Scientist: The target is a GIY-YIG domain-containing protein from Pseudomonadota: MRERTPCVYILASRPRGTLYIGVTSDLPGRLYQHRNGVTAGFVARYNVQRLVYFETCEAMDGAIAREKQLKRWHREWKLNLIERANPEWNDLASGLGIAEPLSPGD

The starting binder is this nanobody, numbered sequentially along its chain: QVQLQESGGGLVQAGGSLRLSCAASGSDYRIYNMGWYRQAPGKEREFVAGILSSGSTSYADSVKGRFTISRDNDTVYLQMNSLKPEDTAVYYCAADAASRSGSTSGYIYWGQGTQVTVSS

Predicted structure:
């Protein structure tokens, strides 16, 4: 899972809460940065850290285009998209091997 | 592929009404959400109204109380009342659909747009 794969991802503060949409070629590394306060701004200000959705892409240009699409989606459609694959709003980061920043034992 | 065909646009005087329709067609797709966006010259495309497959509706603040969205399977309608010159735009039908044989990741599909012009 440490392969460099372009991804579009969505973070949430809680189920149906505040959303953040981002793009990266290294999702595990980017999540570590978000959770350890390395990235300033919206994620840090609003504690938007739970990974609730992601898509892999073949190329970074495709991932960037997808990110722009999703940012323009009506909020309810974004919530519906997330709930199709993750109806319980589970934190998908544990499936990637990422521990919570404040829970080093798991 | 999902294809969307709009109809019902045109020229109307302020205070008037129009009814837009959009039929979606395609095989091997599930359509989750349908709705309408609009784009005025020099502006970005903006959400107008949407309806989930469950029937739940949403509206932009600028059209609440004047526009009504409804849906019959894969056909969506927009009843536009009390039209104002600022409603002038190309109106695009939009559908959020995913392949039945692929991932549940949906994409927005767009119609070609229908012009609505409201004269003062």
């Amino acid at each position: 899972m440490r392969e460099r794969t372009p991804c579009v991802y969505i973070l949430a503060s809680r189920p149906r809460g505040t959303l953040y949409i981002g793009v990266t070629s290294d999702l595990p590394g980017r999540l570590y940065q978000h959770r350890n306060g390395v990235t300033a701004g919206f994620v840090a200000r609003y504690n938007v850290q739970r990974l609730v959705y992601f898509e892999t892409c073949e190329a970074m240009d495709g991932a960037i285009a997808r990110e722009k699409q999703l940012k323009r989606w009506h909020r309810e459609w974004k919530l519906n998209l997330i709930e199709r694959a993750n109806p319980e709003w589970n934190d998908l980061a544990s499936g990637l091997g990422i521990a919570e920043p404040l829970s080093p034992g798991d | 592929q999902v294809q969307l065909q709009e109809s019902g646009g045109g020229l109307v005087q302020a205070g008037g009404s129009l009814r837009l329709s959009c039929a979606a067609s395609g095989s091997d797709y599930r359509i989750y959400n349908m709705g309408w966006y609009r784009q005025a010259p020099g502006k970005e495309r903006e959400f107008v109204a949407g309806i989930l497959s469950s029937g739940s509706t949403s509206y932009a603040d600028s059209v609440k109380g004047r526009f009504t969205i409804s849906r019959d399977n894969d056909t969506v309608y927009l009843q536009m009342n009390s039209l104002k010159p600022e409603d002038t735009a190309v109106y695009y039908c939009a559908a959020d659909a995913a392949s039945r044989s692929g991932s549940t990741s949906g994409y927005i599909y767009w119609g070609q747009g229908t012009q609505v012009t409201v004269s003062s």

Colleague: Every structure and binding outcome here comes from prediction, with nothing measured.

Scientist: The binder's Gly35, in CDR1, only grazes target Trp77. What would you expect p.Gly35Tyr to do to binding, if anything?

Colleague: Probably weaken it. No reliable binding mode is predicted, perhaps because a ring cannot fit where glycine leaves room for Trp77.

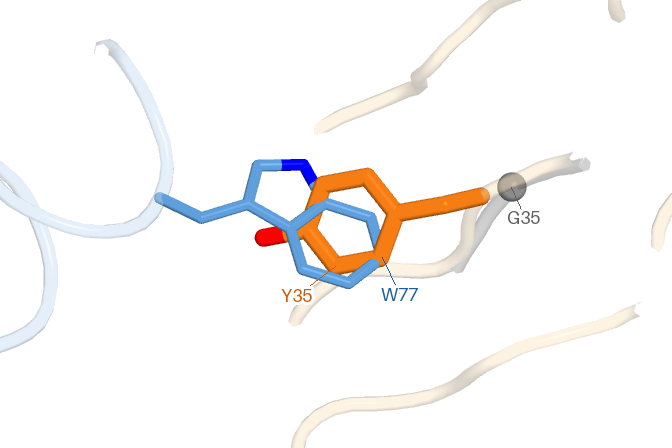
The p.Gly35Tyr variant overlaid on the parent's pose near target Trp77, with the old residue gray, the new orange and the target blue. Only one of the repeated predictions is pictured each time, with dashes for its possible hydrogen bonds; the description keeps to bonds found in a majority of the models.

Scientist: Binder Asp96, in CDR3, rests against target Trp73 and Trp77 and forms a salt bridge with Arg84. Can p.Asp96Met be regarded as beneficial?

Colleague: No, it is predicted to be detrimental, and the docking becomes uncertain. Methionine could suit the tryptophans, but it lacks the charge that likely holds Arg84.

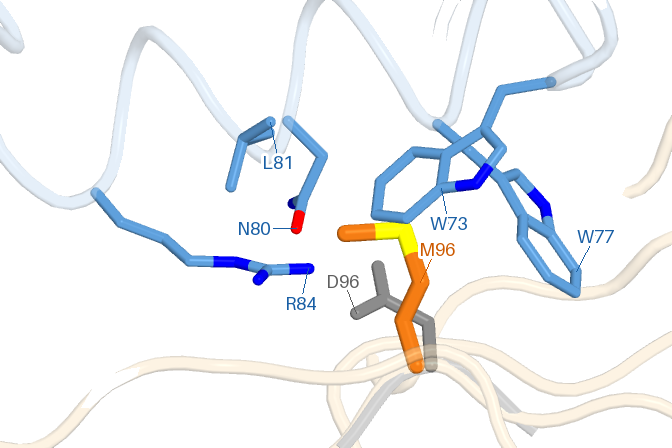
The p.Asp96Met variant overlaid on the parent's pose, with target Trp73, Trp77 and Arg84.

Scientist: Binder Tyr32, in CDR1, lies against target Arg84. Is p.Tyr32Leu a gain-of-affinity mutation?

Colleague: No, predicted affinity falls, with no dependable pose. An aromatic face can stack against arginine, and leucine may be a poor substitute.

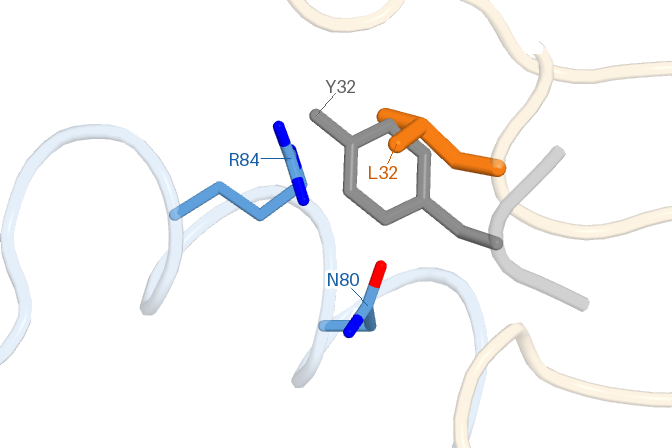
A close-up of p.Tyr32Leu with target Asn80 and Arg84.

Scientist: Back at the binder's Gly35, beside target Trp77, what would you expect from p.Gly35Glu?

Colleague: Probably much weaker binding, and the complex cannot be modelled with confidence. As with tyrosine, space seems short, and burying a charge could add to the cost.

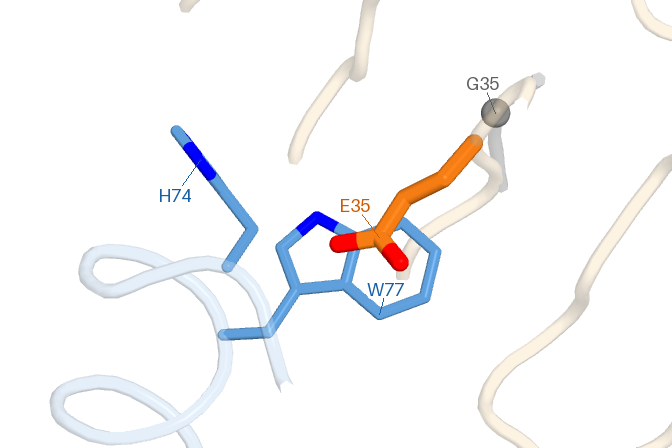
The p.Gly35Glu variant overlaid on the parent's pose, with target His74 and Trp77.

Scientist: Binder Ser58, in CDR2, touches target His74 and hydrogen-bonds to it. Would p.Ser58Pro help engagement?

Colleague: No, the prediction is that it hurts, leaving the binder's placement unclear. Proline has no polar side chain for His74 and may also strain the backbone.

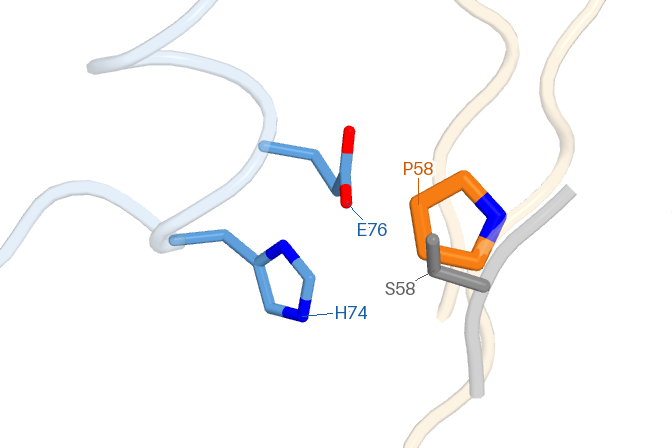
A close-up of p.Ser58Pro with target His74 and Glu76.

Scientist: In the binder's CDR3, Ala94 sits against target Trp77, and the Gly106 backbone hydrogen-bonds to target Arg66. Does p.Ala94Trp with p.Gly106Glu gain affinity?

Colleague: No, predicted affinity drops sharply, and no convincing pose emerges. Tryptophan may crowd Trp77, or the loop may need glycine's flexibility; the pair cannot tell us which.

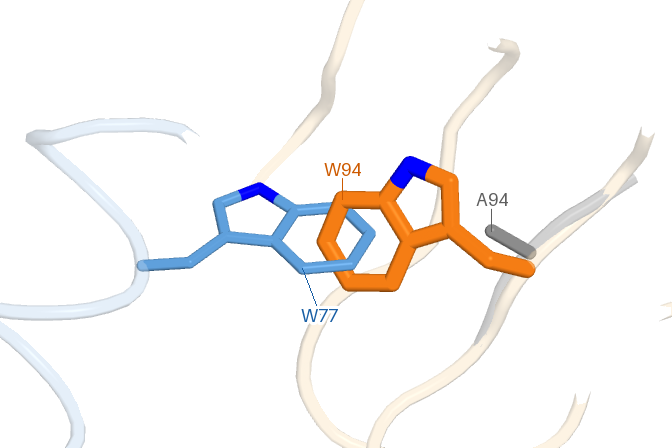
The variant carrying p.Ala94Trp overlaid on the parent's pose, with target Trp77.

Scientist: What would you expect from p.Ser58Asp, at the binder serine that hydrogen-bonds to target His74?

Colleague: Probably stronger binding, so this variant becomes the parent sequence. Aspartate keeps the contact and the hydrogen bond with His74. Its carboxylate may be a better partner for histidine, enough to offset the like charge of target Glu76 nearby.

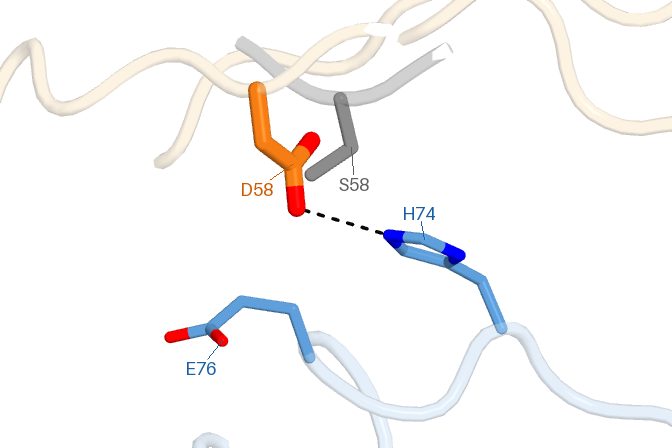
A close-up of p.Ser58Asp with target His74 and Glu76.

Scientist: On that new parent, is p.Tyr32Asn beneficial, replacing the binder's ring against target Arg84?

Colleague: No, it is modelled as detrimental. Asparagine still touches Arg84, but the binder shifts, and its Thr104 loses both its contact and its backbone hydrogen bond with that arginine. The ring may help seat the neighboring CDR3 loop.

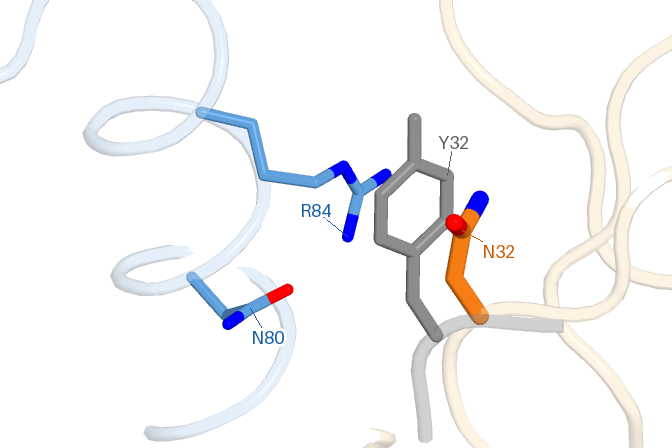
A close-up of p.Tyr32Asn with target Asn80 and Arg84.

Scientist: Binder Tyr32 and Asp96 both meet target Arg84, and Asp96 also touches Trp73 and Trp77. Is p.Tyr32Gly with p.Asp96Glu a gain in affinity?

Colleague: No, a large loss is predicted, without a trustworthy pose. Glutamate retains the charge whereas glycine removes the whole ring, so I suspect position 32, though this variant cannot separate them.

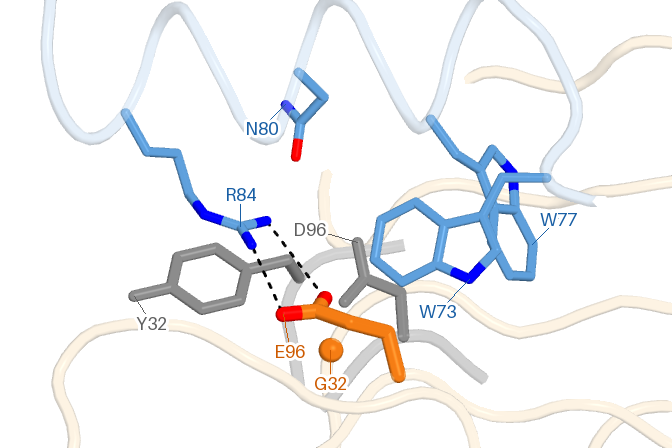
A close-up of p.Tyr32Gly and p.Asp96Glu with target Trp73, Trp77, Asn80 and Arg84.

Scientist: What would you expect from p.Tyr32Arg with p.Ala95Glu? The binder's tyrosine leans on target Arg84, while its CDR3 alanine just brushes Trp77.

Colleague: Probably far weaker binding, with the docking unresolved. The new arginine could repel Arg84, and glutamate could bury a charge at the loop's base. Either or both may be responsible.

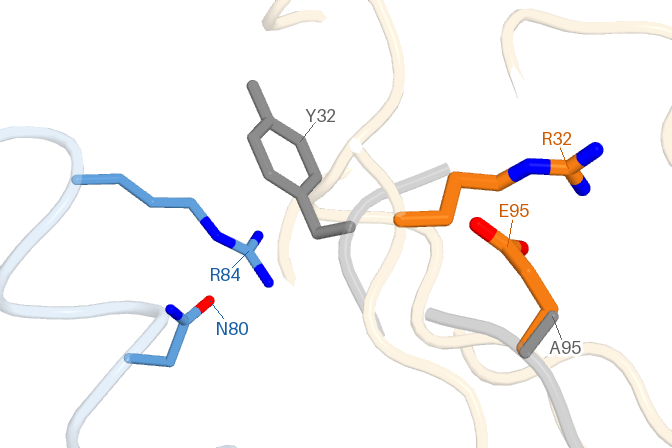
The p.Tyr32Arg and p.Ala95Glu variant overlaid on the parent's pose, with target Asn80 and Arg84.

Scientist: Can p.Tyr32Leu with p.Gly106Asp be considered beneficial? These binder positions contact target Arg84 and, through the backbone, Arg66.

Colleague: No, the pair is predicted to be strongly detrimental, and no stable arrangement is found. Leucine alone costs less on the starting sequence, hinting that aspartate adds harm. An acid near arginine sounds attractive, but the loop's shape may matter more.

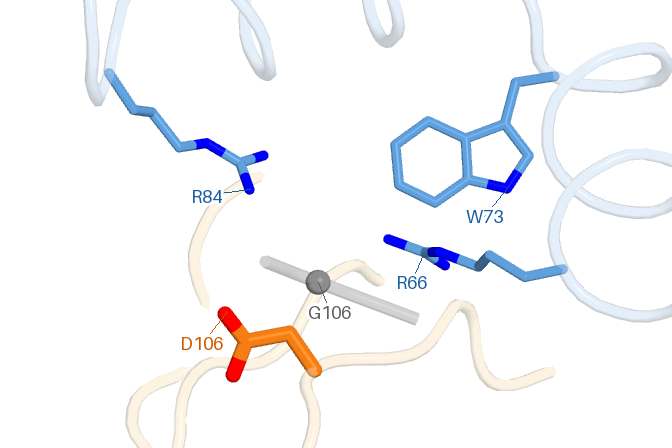
The variant carrying p.Gly106Asp overlaid on the parent's pose, with target Arg66, Trp73 and Arg84.

Scientist: Is p.Asp96Glu alone a gain-of-affinity mutation? The binder's aspartate lies against target Trp73 and Trp77 and pairs with Arg84.

Colleague: Yes, predicted affinity improves, and this becomes the parent sequence. Glutamate keeps both tryptophan contacts and the salt bridge. Its extra methylene may let it reach Arg84 more comfortably while lying along the rings. This also points to p.Tyr32Gly as the harmful half of the earlier pair.

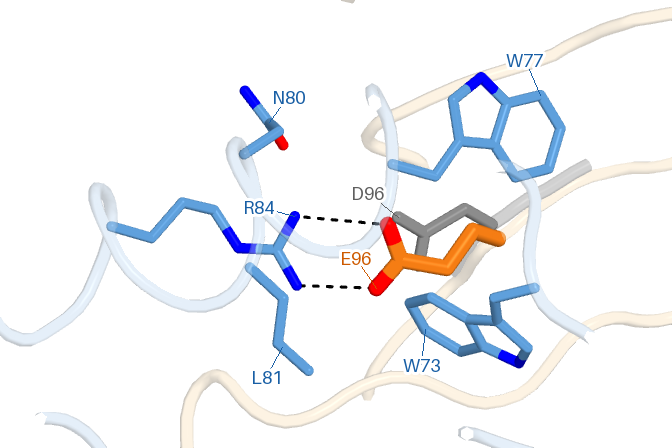
A close-up of p.Asp96Glu with target Trp73, Trp77 and Arg84.

Scientist: Binder Gly50, in CDR2, skims target Trp77, and Ile108, in CDR3, nestles against Trp73 and Trp77. What would you expect p.Gly50Arg with p.Ile108Phe to do?

Colleague: Probably weaken binding greatly; the prediction gives no credible pose. Both add bulk around Trp77, so crowding is plausible, but neither can be singled out.

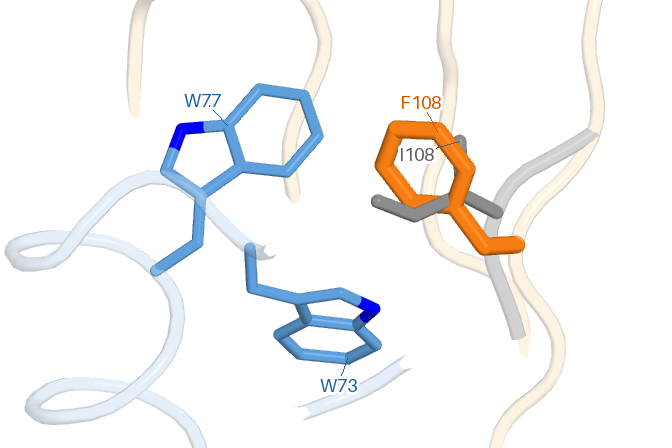
The variant carrying p.Ile108Phe overlaid on the parent's pose, with target Trp73 and Trp77.

Scientist: Binder Asn33, in CDR1, touches target Trp77 and hydrogen-bonds to Asn80. Is p.Asn33Lys beneficial together with p.Ile108Glu, at the isoleucine against both tryptophans?

Colleague: No, the expected effect is severely detrimental, and the binder's position is uncertain. Together they put two charges beside an aromatic patch, which may sacrifice both hydrophobic contact and the bond to Asn80. Their separate shares are unknown.

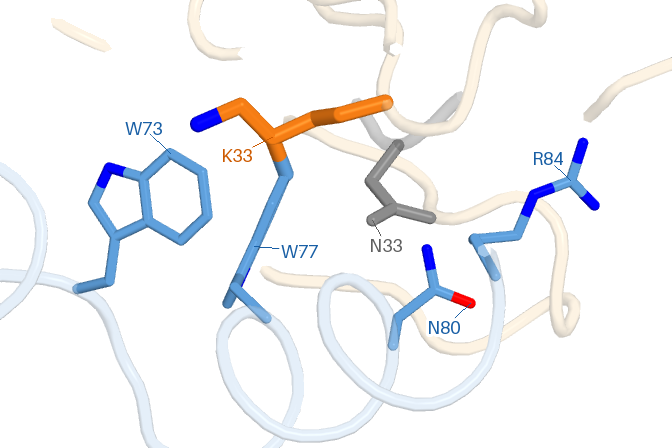
A close-up of p.Asn33Lys with target Trp73, Trp77, Asn80 and Arg84.

Scientist: Neither binder Ser53, in CDR2, nor Ser99, in CDR3, keeps a consistent contact with the target. Does p.Ser53Glu with p.Ser99Arg raise affinity?

Colleague: Yes, predicted affinity rises, and both enter the parent sequence. Neither new side chain engages the target steadily, although binder Leu52 picks up a contact with target Glu76. The effect may be indirect, but the contacts don't really explain it or show which mutation matters.

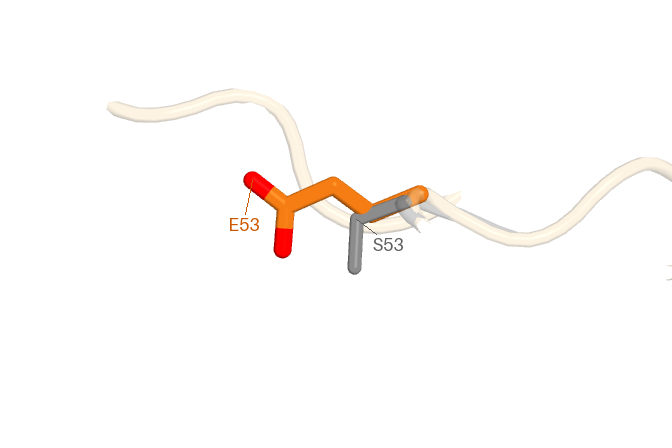
A close-up of p.Ser53Glu, with no target residue near enough to be drawn.

Scientist: Binder Ala94 touches target Trp77, and Glu96 contacts both tryptophans and pairs with Arg84. What would you expect from p.Ala94Ile with p.Glu96Val?

Colleague: Probably weaker binding, and in a different pose. Isoleucine has no lasting target contact, and valine lies against target Phe54 and Leu92 instead. Losing the salt bridge, crowding Trp77, or both could dislodge the binder. The parent sequence stands.

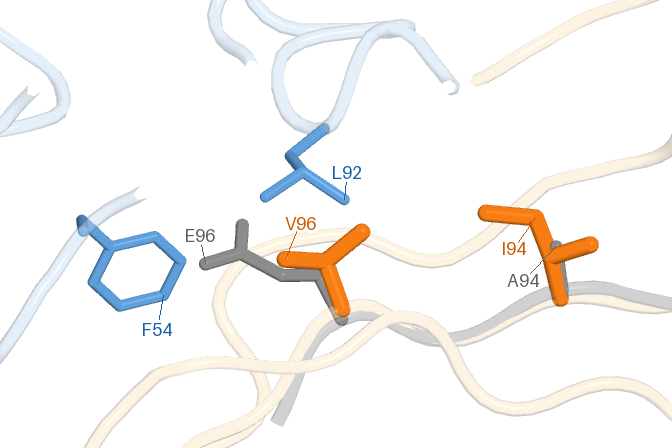
The p.Ala94Ile and p.Glu96Val variant with target Phe54 and Leu92, with the previous binder overlaid on the new pose.

Scientist: Which design is best overall?

Colleague: The one carrying p.Ser53Glu, p.Ser58Asp, p.Asp96Glu and p.Ser99Arg, predicted to bind far better than the start, with a confidently modelled interface: QVQLQESGGGLVQAGGSLRLSCAASGSDYRIYNMGWYRQAPGKEREFVAGILESGSTDYADSVKGRFTISRDNDTVYLQMNSLKPEDTAVYYCAAEAARRSGSTSGYIYWGQGTQVTVSS

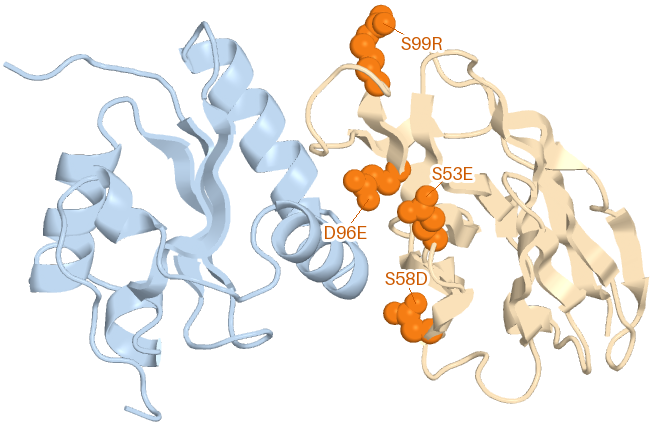
The whole final complex, with the target pale blue, the binder pale orange and the side chains that differ from the start as orange spheres.

Scientist: So what does this target want from a binder?

Colleague: The predictions favor a close fit around its Trp73 and Trp77, with polar partners on either side. Binder Ile108 and Glu96 lie against both rings, while Asn33 and Ala94 meet Trp77, and Asn33 also bonds to target Asn80. Target Arg84 is best served by an acid at binder position 96, preferably glutamate, and by tyrosine at 32, with Thr104 alongside. Target His74 prefers aspartate at binder position 58, next to the contact from Phe47. Binder Ser105, Gly106 and Tyr107 hold target Arg66, with Ser105 also bonding to Tyr53 and Glu55.

The predictions disfavor bulk or charge at binder position 35, proline at 58, and giving up the ring at 32 or the acid at 96. Larger or charged residues at 33, 50, 94, 95, 106 and 108 also look risky, though that evidence comes only from paired mutations.